The starting design is a helical minibinder of 84 residues, modelled against a NifU-like protein from Pelotomaculum.

Target sequence: MIIYAGGVYNIYELMTTTKGEYNIMEISIYNNEVLINHFMNPSNVGKIENADGIGTAGNPSCSDYVKIYIKVDGNQLKDIKYEVHGCPAAIATSSVFSELVKGKPIMEALDVNDRDVVKALNGLPEQKLHCSCMAVEAFDKAVIDWVMRILPGSKGEIESMVKSIQKDKLDG

Starting sequence: SMREELKELLEYYKKLAENGSELYKKAVKIFERHYEELEKLAEEAEENEDDEELKEEYENKFLEKFTSGNFLIKRVENYDKRNQ

A model of the two together, with the target as the first chain:
């Protein structure tokens, strides 16, 4: 069980706070090879310069956030990249999410939920389950951003609609 | 054909909207606002069947606009089911 004092640690801060020695015990207490591999070797990290949609999600009580960039070709998710600031779980969940959705039709990619992320990681501790939702939420916002760009006369209406129903995305 | 399927779908959505939530009516109105462009893109794809590159260009534009509009309707459908 990993305990974060007063919030969620930035991964680079965690790795460097031991003055040239990384804290192997903190990383090893996840005890999850799939999670550790995604944390240490994350897929699809970065920005997309001319993204078709951009979305950000984070925990208001922590400094964690995920920012997702997408490229769309027709109805297909052609490319996805992200920037993540947070604990190892936030990095691993973002990495595996990006692998689960890349190259899929947009509507199929939107069906990938937090439970699919947890399953692909072989589980998460209960106190880290909120991390599985951030990439899902950020991706949803990126798709909405894309929709507003494609339907420009309707941007204000779309924003209003999405705000009224946005909380339901976590279930599905 | 794409045009026939599009027309049937719009009529179906409009029928559901007559007794749907206010959010559902709004989503269908947004879809309908872009229907003329969707119809034109479908027509252009069909008329350029012998030019694979041009046909694909129109099909991709159709898919973008269709997917964007249909996303809104499906999002509201899921919300309405959850809140009934």
């Amino acid at each position: 069980m990993i305990i974060y004092a007063g919030g969620v640690y930035n991964i680079y801060e965690l790795m460097t706070t031991t003055k040239g020695e990384y804290n192997i015990m903190e990383i090893s207490i996840y005890n999850n090879e799939v999670l550790i591999n995604h944390f240490m070797n994350p897929s699809n990290v970065g920005k997309i310069e001319n993204a078709d949609g951009i979305g950000t999600a984070g925990n208001p009580s922590c400094s964690d956030y995920v920012k997702i960039y997408i490229k769309v070709d027709g109805n297909q998710l052609k490319d996805i990249k992200y920037e993540v600031h947070g604990c190892p779980a936030a990095i691993a969940t973002s990495s595996v999410f990006s692998e689960l959705v890349k190259g899929k039709p947009i509507m199929e990619a939107l069906d990938v939920n937090d439970r699919d992320v947890v399953k692909a990681l072989n589980g998460l501790p209960e106190q880290k389950l909120h991390c599985s939702c951030m990439a899902v939420e950020a991706f949803d916002k990126a798709v909405i951003d894309w929709v507003m760009r494609i339907l420009p006369g309707s941007k204000g209406e779309i924003e209003s609609m999405v705000k009224s129903i946005q909380k339901d995305k976590l279930d599905g | 054909s794409m045009r026939e399927e599009l027309k049937e779908l719009l009529e179906y959505y409009k029928k559901l909207a007559e007794n749907g939530s206010e959010l559902y009516k709004k989503a269908v109105k947004i879809f309908e606002r872009h229907y003329e462009e969707l119809e034109k893109l479908a027509e252009e794809a069909e008329e350029n069947e012998d030019d694979e590159e041009l046909k694909e260009e129109y099909e991709n534009k159709f898919l973008e606009k269709f997917t964007s509009g249909n996303f809104l309707i499906k999002r509201v459908e899921n919300y309405d089911k959850r809140n009934q």

The binder's third helix supplies most of the interface. Its F71 sits among target M107, L110, V143, I144 and V147, while S68 and L72 lie against the same largely nonpolar surface. Toward one end of this helix, N60, L63 and E64 meet the target loop at G74; toward the other, R75 pairs with target D140. The second helix adds contacts with target L151, S154, E157 and M161.

All structures and outcomes here are computed, so every effect on binding is a prediction. Each trial edits the template, meaning the best design so far, and is compared with it.

## Trial 1: N60->T/R75->K

Binder N60 rests on target G74, and binder R75 forms a salt bridge with target D140 while lying against I165. With both edited, the design ranks better and becomes the template. T60 only grazes target D73 and G74, and K75 keeps the salt bridge without the I165 contact. These contacts do not explain the gain, and neither edit can be credited alone.

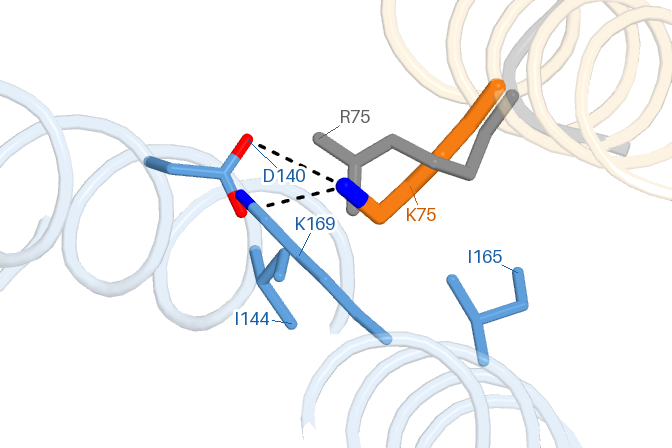
R75->K beside target D140, I144, I165 and K169, with the old side chain gray, the new one orange and target residues blue. Here and below, any dashes link polar atoms that lie close in one sampled model; only those that persist from model to model count as bonds in the text.

## Trial 2: S68->K/Y79->L

S68 lies against target V147, I150 and L151. Y79 contacts target I165 and D168, hydrogen bonding to the latter. The variant ranks far worse, and no reliable binding pose emerges. A long, charged lysine probably fits poorly in the nonpolar space around the serine, and leucine cannot make the tyrosine's hydrogen bond.

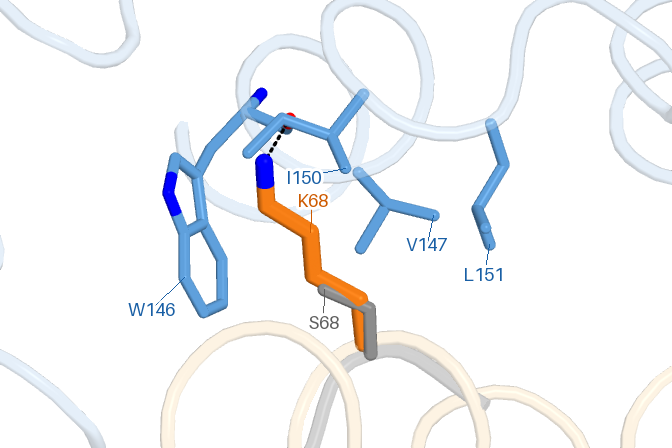
S68->K with target W146, V147, I150 and L151.

## Trial 3: I30->L/L72->A

In the template, I30 touches target S154, and L72 packs against target V147 and I158. Predicted affinity decreases sharply, and the binder's placement becomes uncertain. Leucine keeps the size of I30 but changes its branching, whereas alanine removes most of the side chain at 72. Lost hydrophobic packing there is a plausible cause, though it is not isolated.

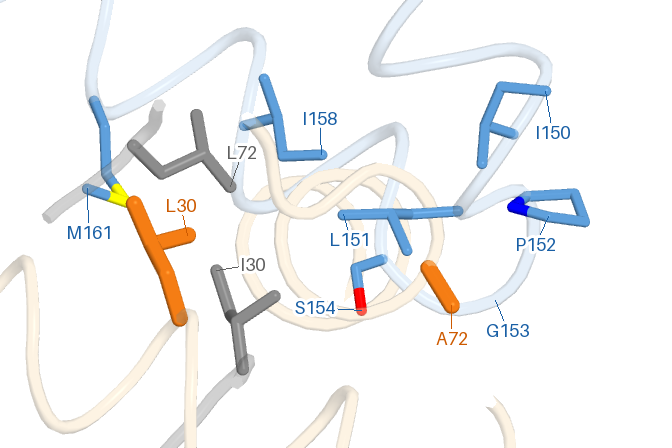
I30->L/L72->A laid onto the template's pose, near target I150, L151, S154, I158 and M161.

## Trial 4: S68->N/L72->D

These neighbors on the third helix both touch target V147, with S68 also reaching I150 and L151, and L72 reaching I158. The edited design is far inferior by the score and has no dependable pose. Burying an amide and a carboxylate against aliphatic side chains would strip them of water without supplying polar partners, which may account for the loss.

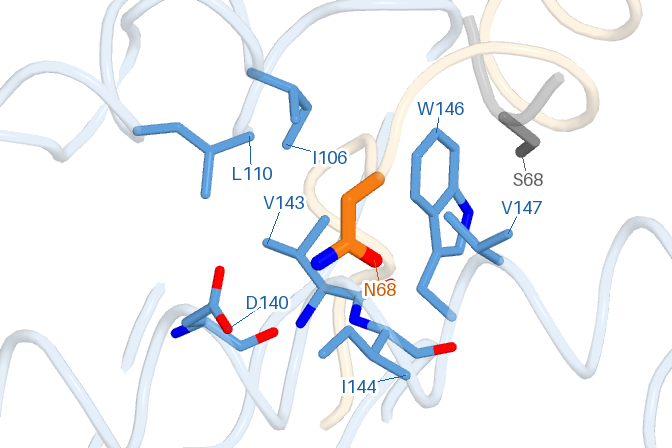
S68->N laid onto the template's pose, with target residues including V143, I144, W146 and V147.

## Trial 5: R33->Y/F71->L

R33 hydrogen bonds to target S154 and forms a salt bridge with E157, while F71 fills the patch between target M107, L110, V143, I144 and V147. This variant is expected to be a much weaker binder, and it cannot be placed with confidence. Tyrosine gives up the charge pair, and leucine probably fills the patch less fully than an aromatic ring. Either could contribute.

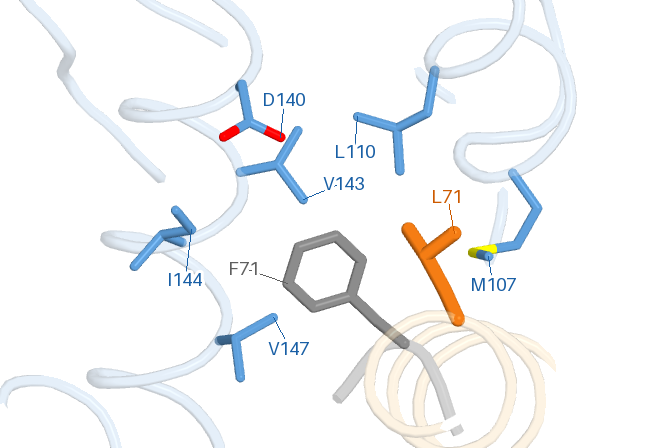
F71->L laid onto the template's pose, among target M107, L110, D140, V143, I144 and V147.

## Trial 6: S68->V/K74->L

S68 faces target V147, I150 and L151, and the binder's K74 lies along target M107. The pair of edits ranks far worse. V68 keeps the serine's contacts and adds target W146, but L74 only brushes M107. Valine's branched side chain may crowd the site and is less suited to a helix, while leucine may lack the lysine's reach.

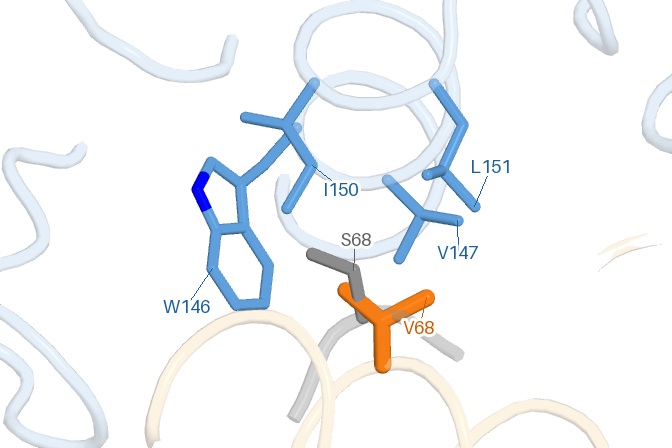
S68->V against target W146, V147, I150 and L151.

## Trial 7: L63->H/K75->F

L63 packs against the target loop at G74 and N75, and the binder's K75 pairs with target D140. Predicted affinity decreases steeply, with no trustworthy pose to inspect. Phenylalanine cannot form the salt bridge, and histidine puts a polar ring where leucine met the loop. The damage may come from either end of the interface.

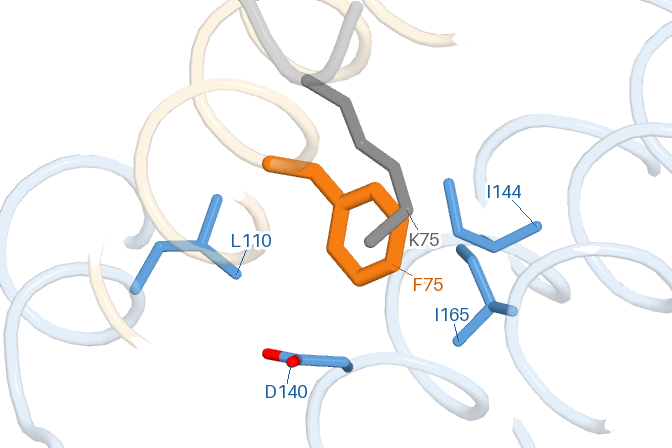
K75->F near target L110, D140, I144 and I165.

## Trial 8: T60->E

T60 makes only glancing contact with target D73 and G74. This single edit leaves the design far inferior by the score. E60 brings a negative charge close to target D73, and elsewhere binder K65 loses its packing on target L151. Repulsion between the carboxylates is the likely cause, showing how a peripheral position can still be sensitive to charge.

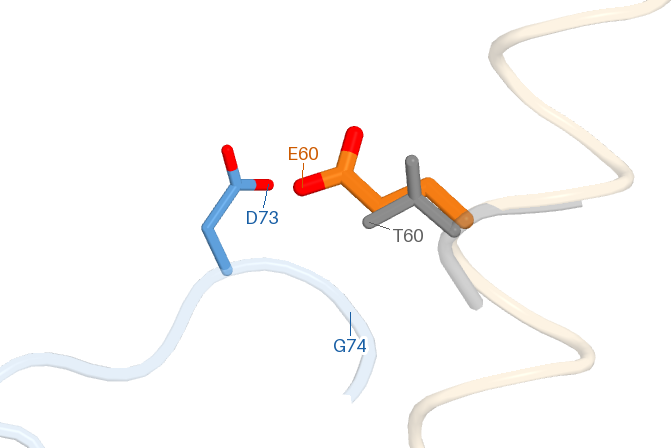
T60->E next to target D73 and G74.

## Trial 9: S68->A

The serine packed against target V147, I150 and L151 now loses its hydroxyl, with no other edit. Predicted affinity increases, and the variant becomes the template. A68 retains those contacts and also meets target W146. Alanine probably suits this site because it is small, favors a helix and buries no polar group against the nonpolar surface.

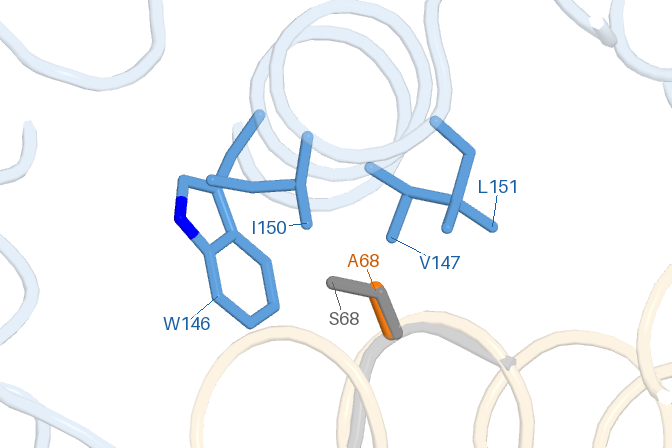
S68->A with target W146, V147, I150 and L151.

## Trial 10: L38->A

L38, in the second helix, has no consistent contact with the target. The variant ranks about level with the template, which is retained. A38 also stays clear of the target, so the interface appears indifferent to this loss of bulk.

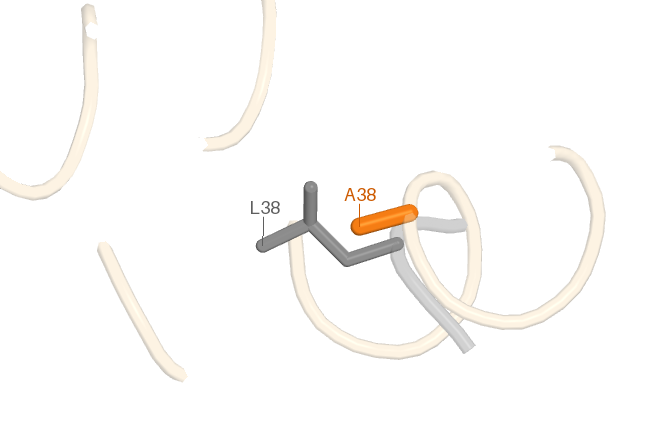
L38->A, with no target residue close enough to be drawn.

## Trial 11: R33->S/A68->V

R33 makes polar contacts with target S154 and E157, and A68 sits against target W146, V147, I150 and L151. Together, the edits give a design expected to be a weaker binder. S33 no longer holds any steady contact, while V68 touches the same residues as alanine. The lost salt bridge and hydrogen bond offer one explanation; crowding by valine, also possible in trial 6, offers another.

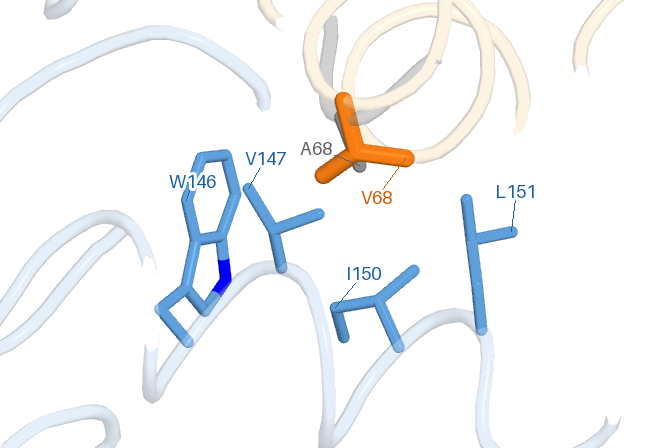
A68->V against target W146, V147, I150 and L151.

## Trial 12: A68->Q/L72->E

A68 contacts the target stretch from W146 to L151, and L72 bridges target V147 and I158. The variant ranks far worse, and its pose is unresolved. As in trial 4, an amide and an acid are directed at a hydrophobic surface. Their greater length apparently does nothing to relieve the mismatch.

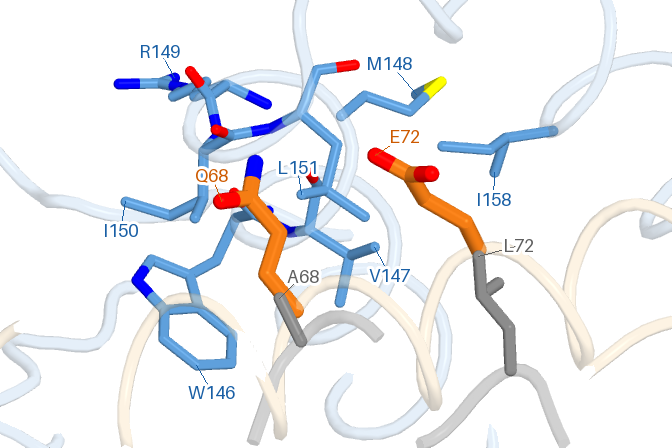
A68->Q/L72->E laid onto the template's pose, near target W146, V147, I150, L151 and I158.

## Trial 13: T67->Y/R82->N

T67 packs against target N75 and W146, whereas R82 just reaches target I165. By the score, the result is far inferior. Y67 keeps the contact with target N75 but loses W146, and N82 has no lasting contact. The tyrosine ring may be too large to settle where threonine does, although a contribution from position 82 cannot be excluded.

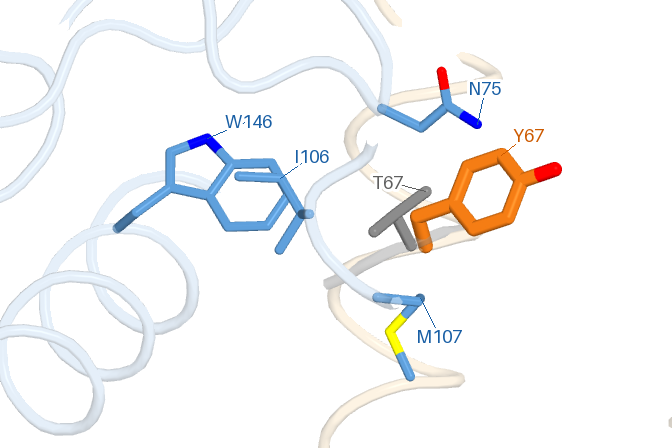
T67->Y with target N75, I106, M107 and W146.

## Trial 14: E64->M

E64 lies against target G74, W146 and I150. With methionine in its place, predicted affinity is essentially unchanged, and the edit is not carried forward. M64 touches the same residues, which suggests that this position packs through the length of its side chain and depends little on charge.

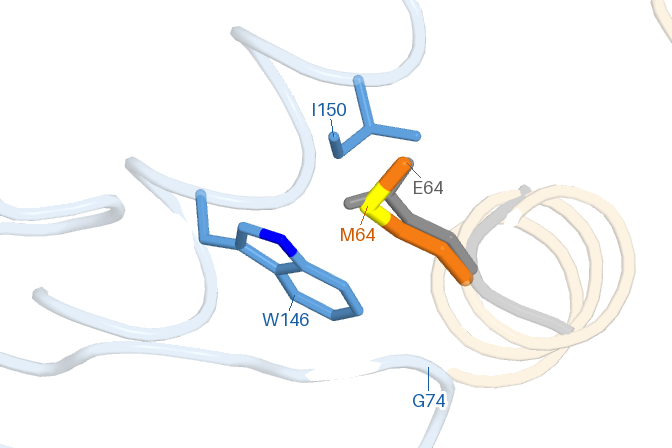
E64->M beside target G74, W146 and I150.

## Trial 15: E56->K/N83->R

Neither E56 nor N83, both in the third helix, makes steady contact with the target. The variant is superior by the score and becomes the template. K56 remains out of contact, and R83 lightly touches target D168. Both edits make the binder more positive, which may complement acidic target residues such as D73 and D168, but the contacts say little and neither edit is tested alone.

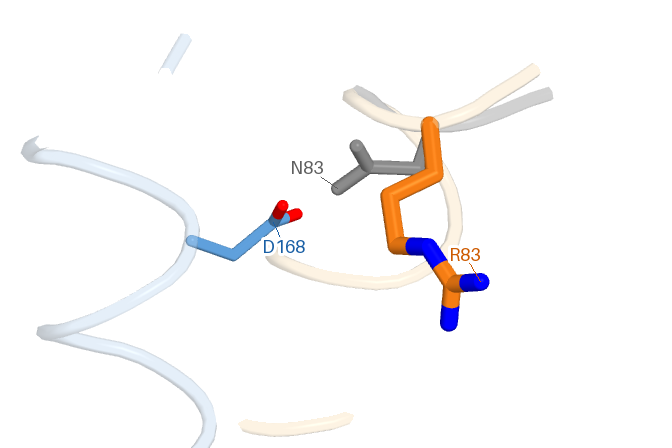
N83->R near target D168.

## Trial 16: R3->K/K75->R

R3, in the first helix, does not engage the target. In the current template, K75 pairs with target D140 and also rests on I165. The variant ranks much the same, so the template stays. K3 makes no steady contact, and R75 preserves the salt bridge without the I165 packing. Either basic residue therefore seems adequate opposite target D140.

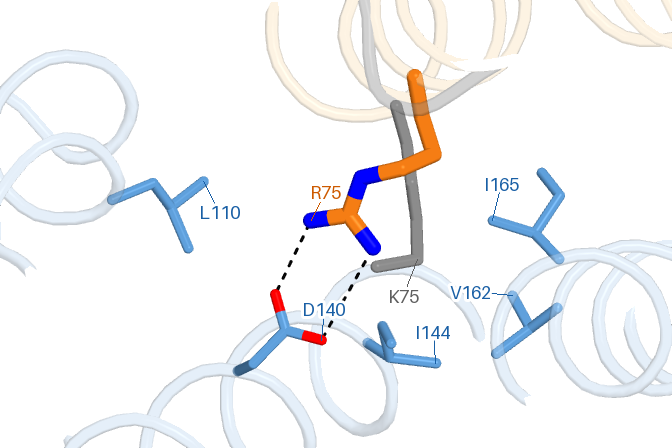
K75->R with target L110, D140, I144, V162 and I165.

## The resulting design and its target

The best design overall comes from trial 15 and carries E56->K/N60->T/S68->A/R75->K/N83->R. It ranks far better than the starting design, and its interface is predicted with confidence.

Final sequence: SMREELKELLEYYKKLAENGSELYKKAVKIFERHYEELEKLAEEAEENEDDEELKKEYETKFLEKFTAGNFLIKKVENYDKRRQ

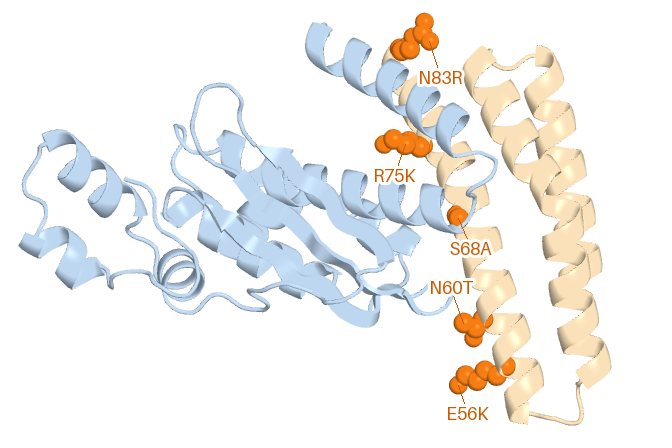
The final complex, with the target pale blue, the binder pale orange and side chains that differ from the start as orange spheres.

The predictions favor a binder helix that lays closely fitting nonpolar side chains over the target surface around V147. Alanine is preferred at binder position 68, against target W146, V147, I150 and L151. F71 covers the patch between target M107 and V147, and L72 spans V147 and I158. Every variant with a larger residue at 68, a smaller one at 71, or alanine or an acid at 72 ranks worse, although each carries a second edit. Subject to the same caveat, position 67 appears to want a compact residue against target W146.

Around this center, the predictions favor lysine or arginine at binder position 75 opposite target D140, and retaining R33 opposite target E157, K74 along target M107 and Y79 beside target D168. Position 64 accepts glutamate or methionine. Added positive charge at the margins may help, whereas an acid at position 60, next to target D73, is the clearest single thing to avoid.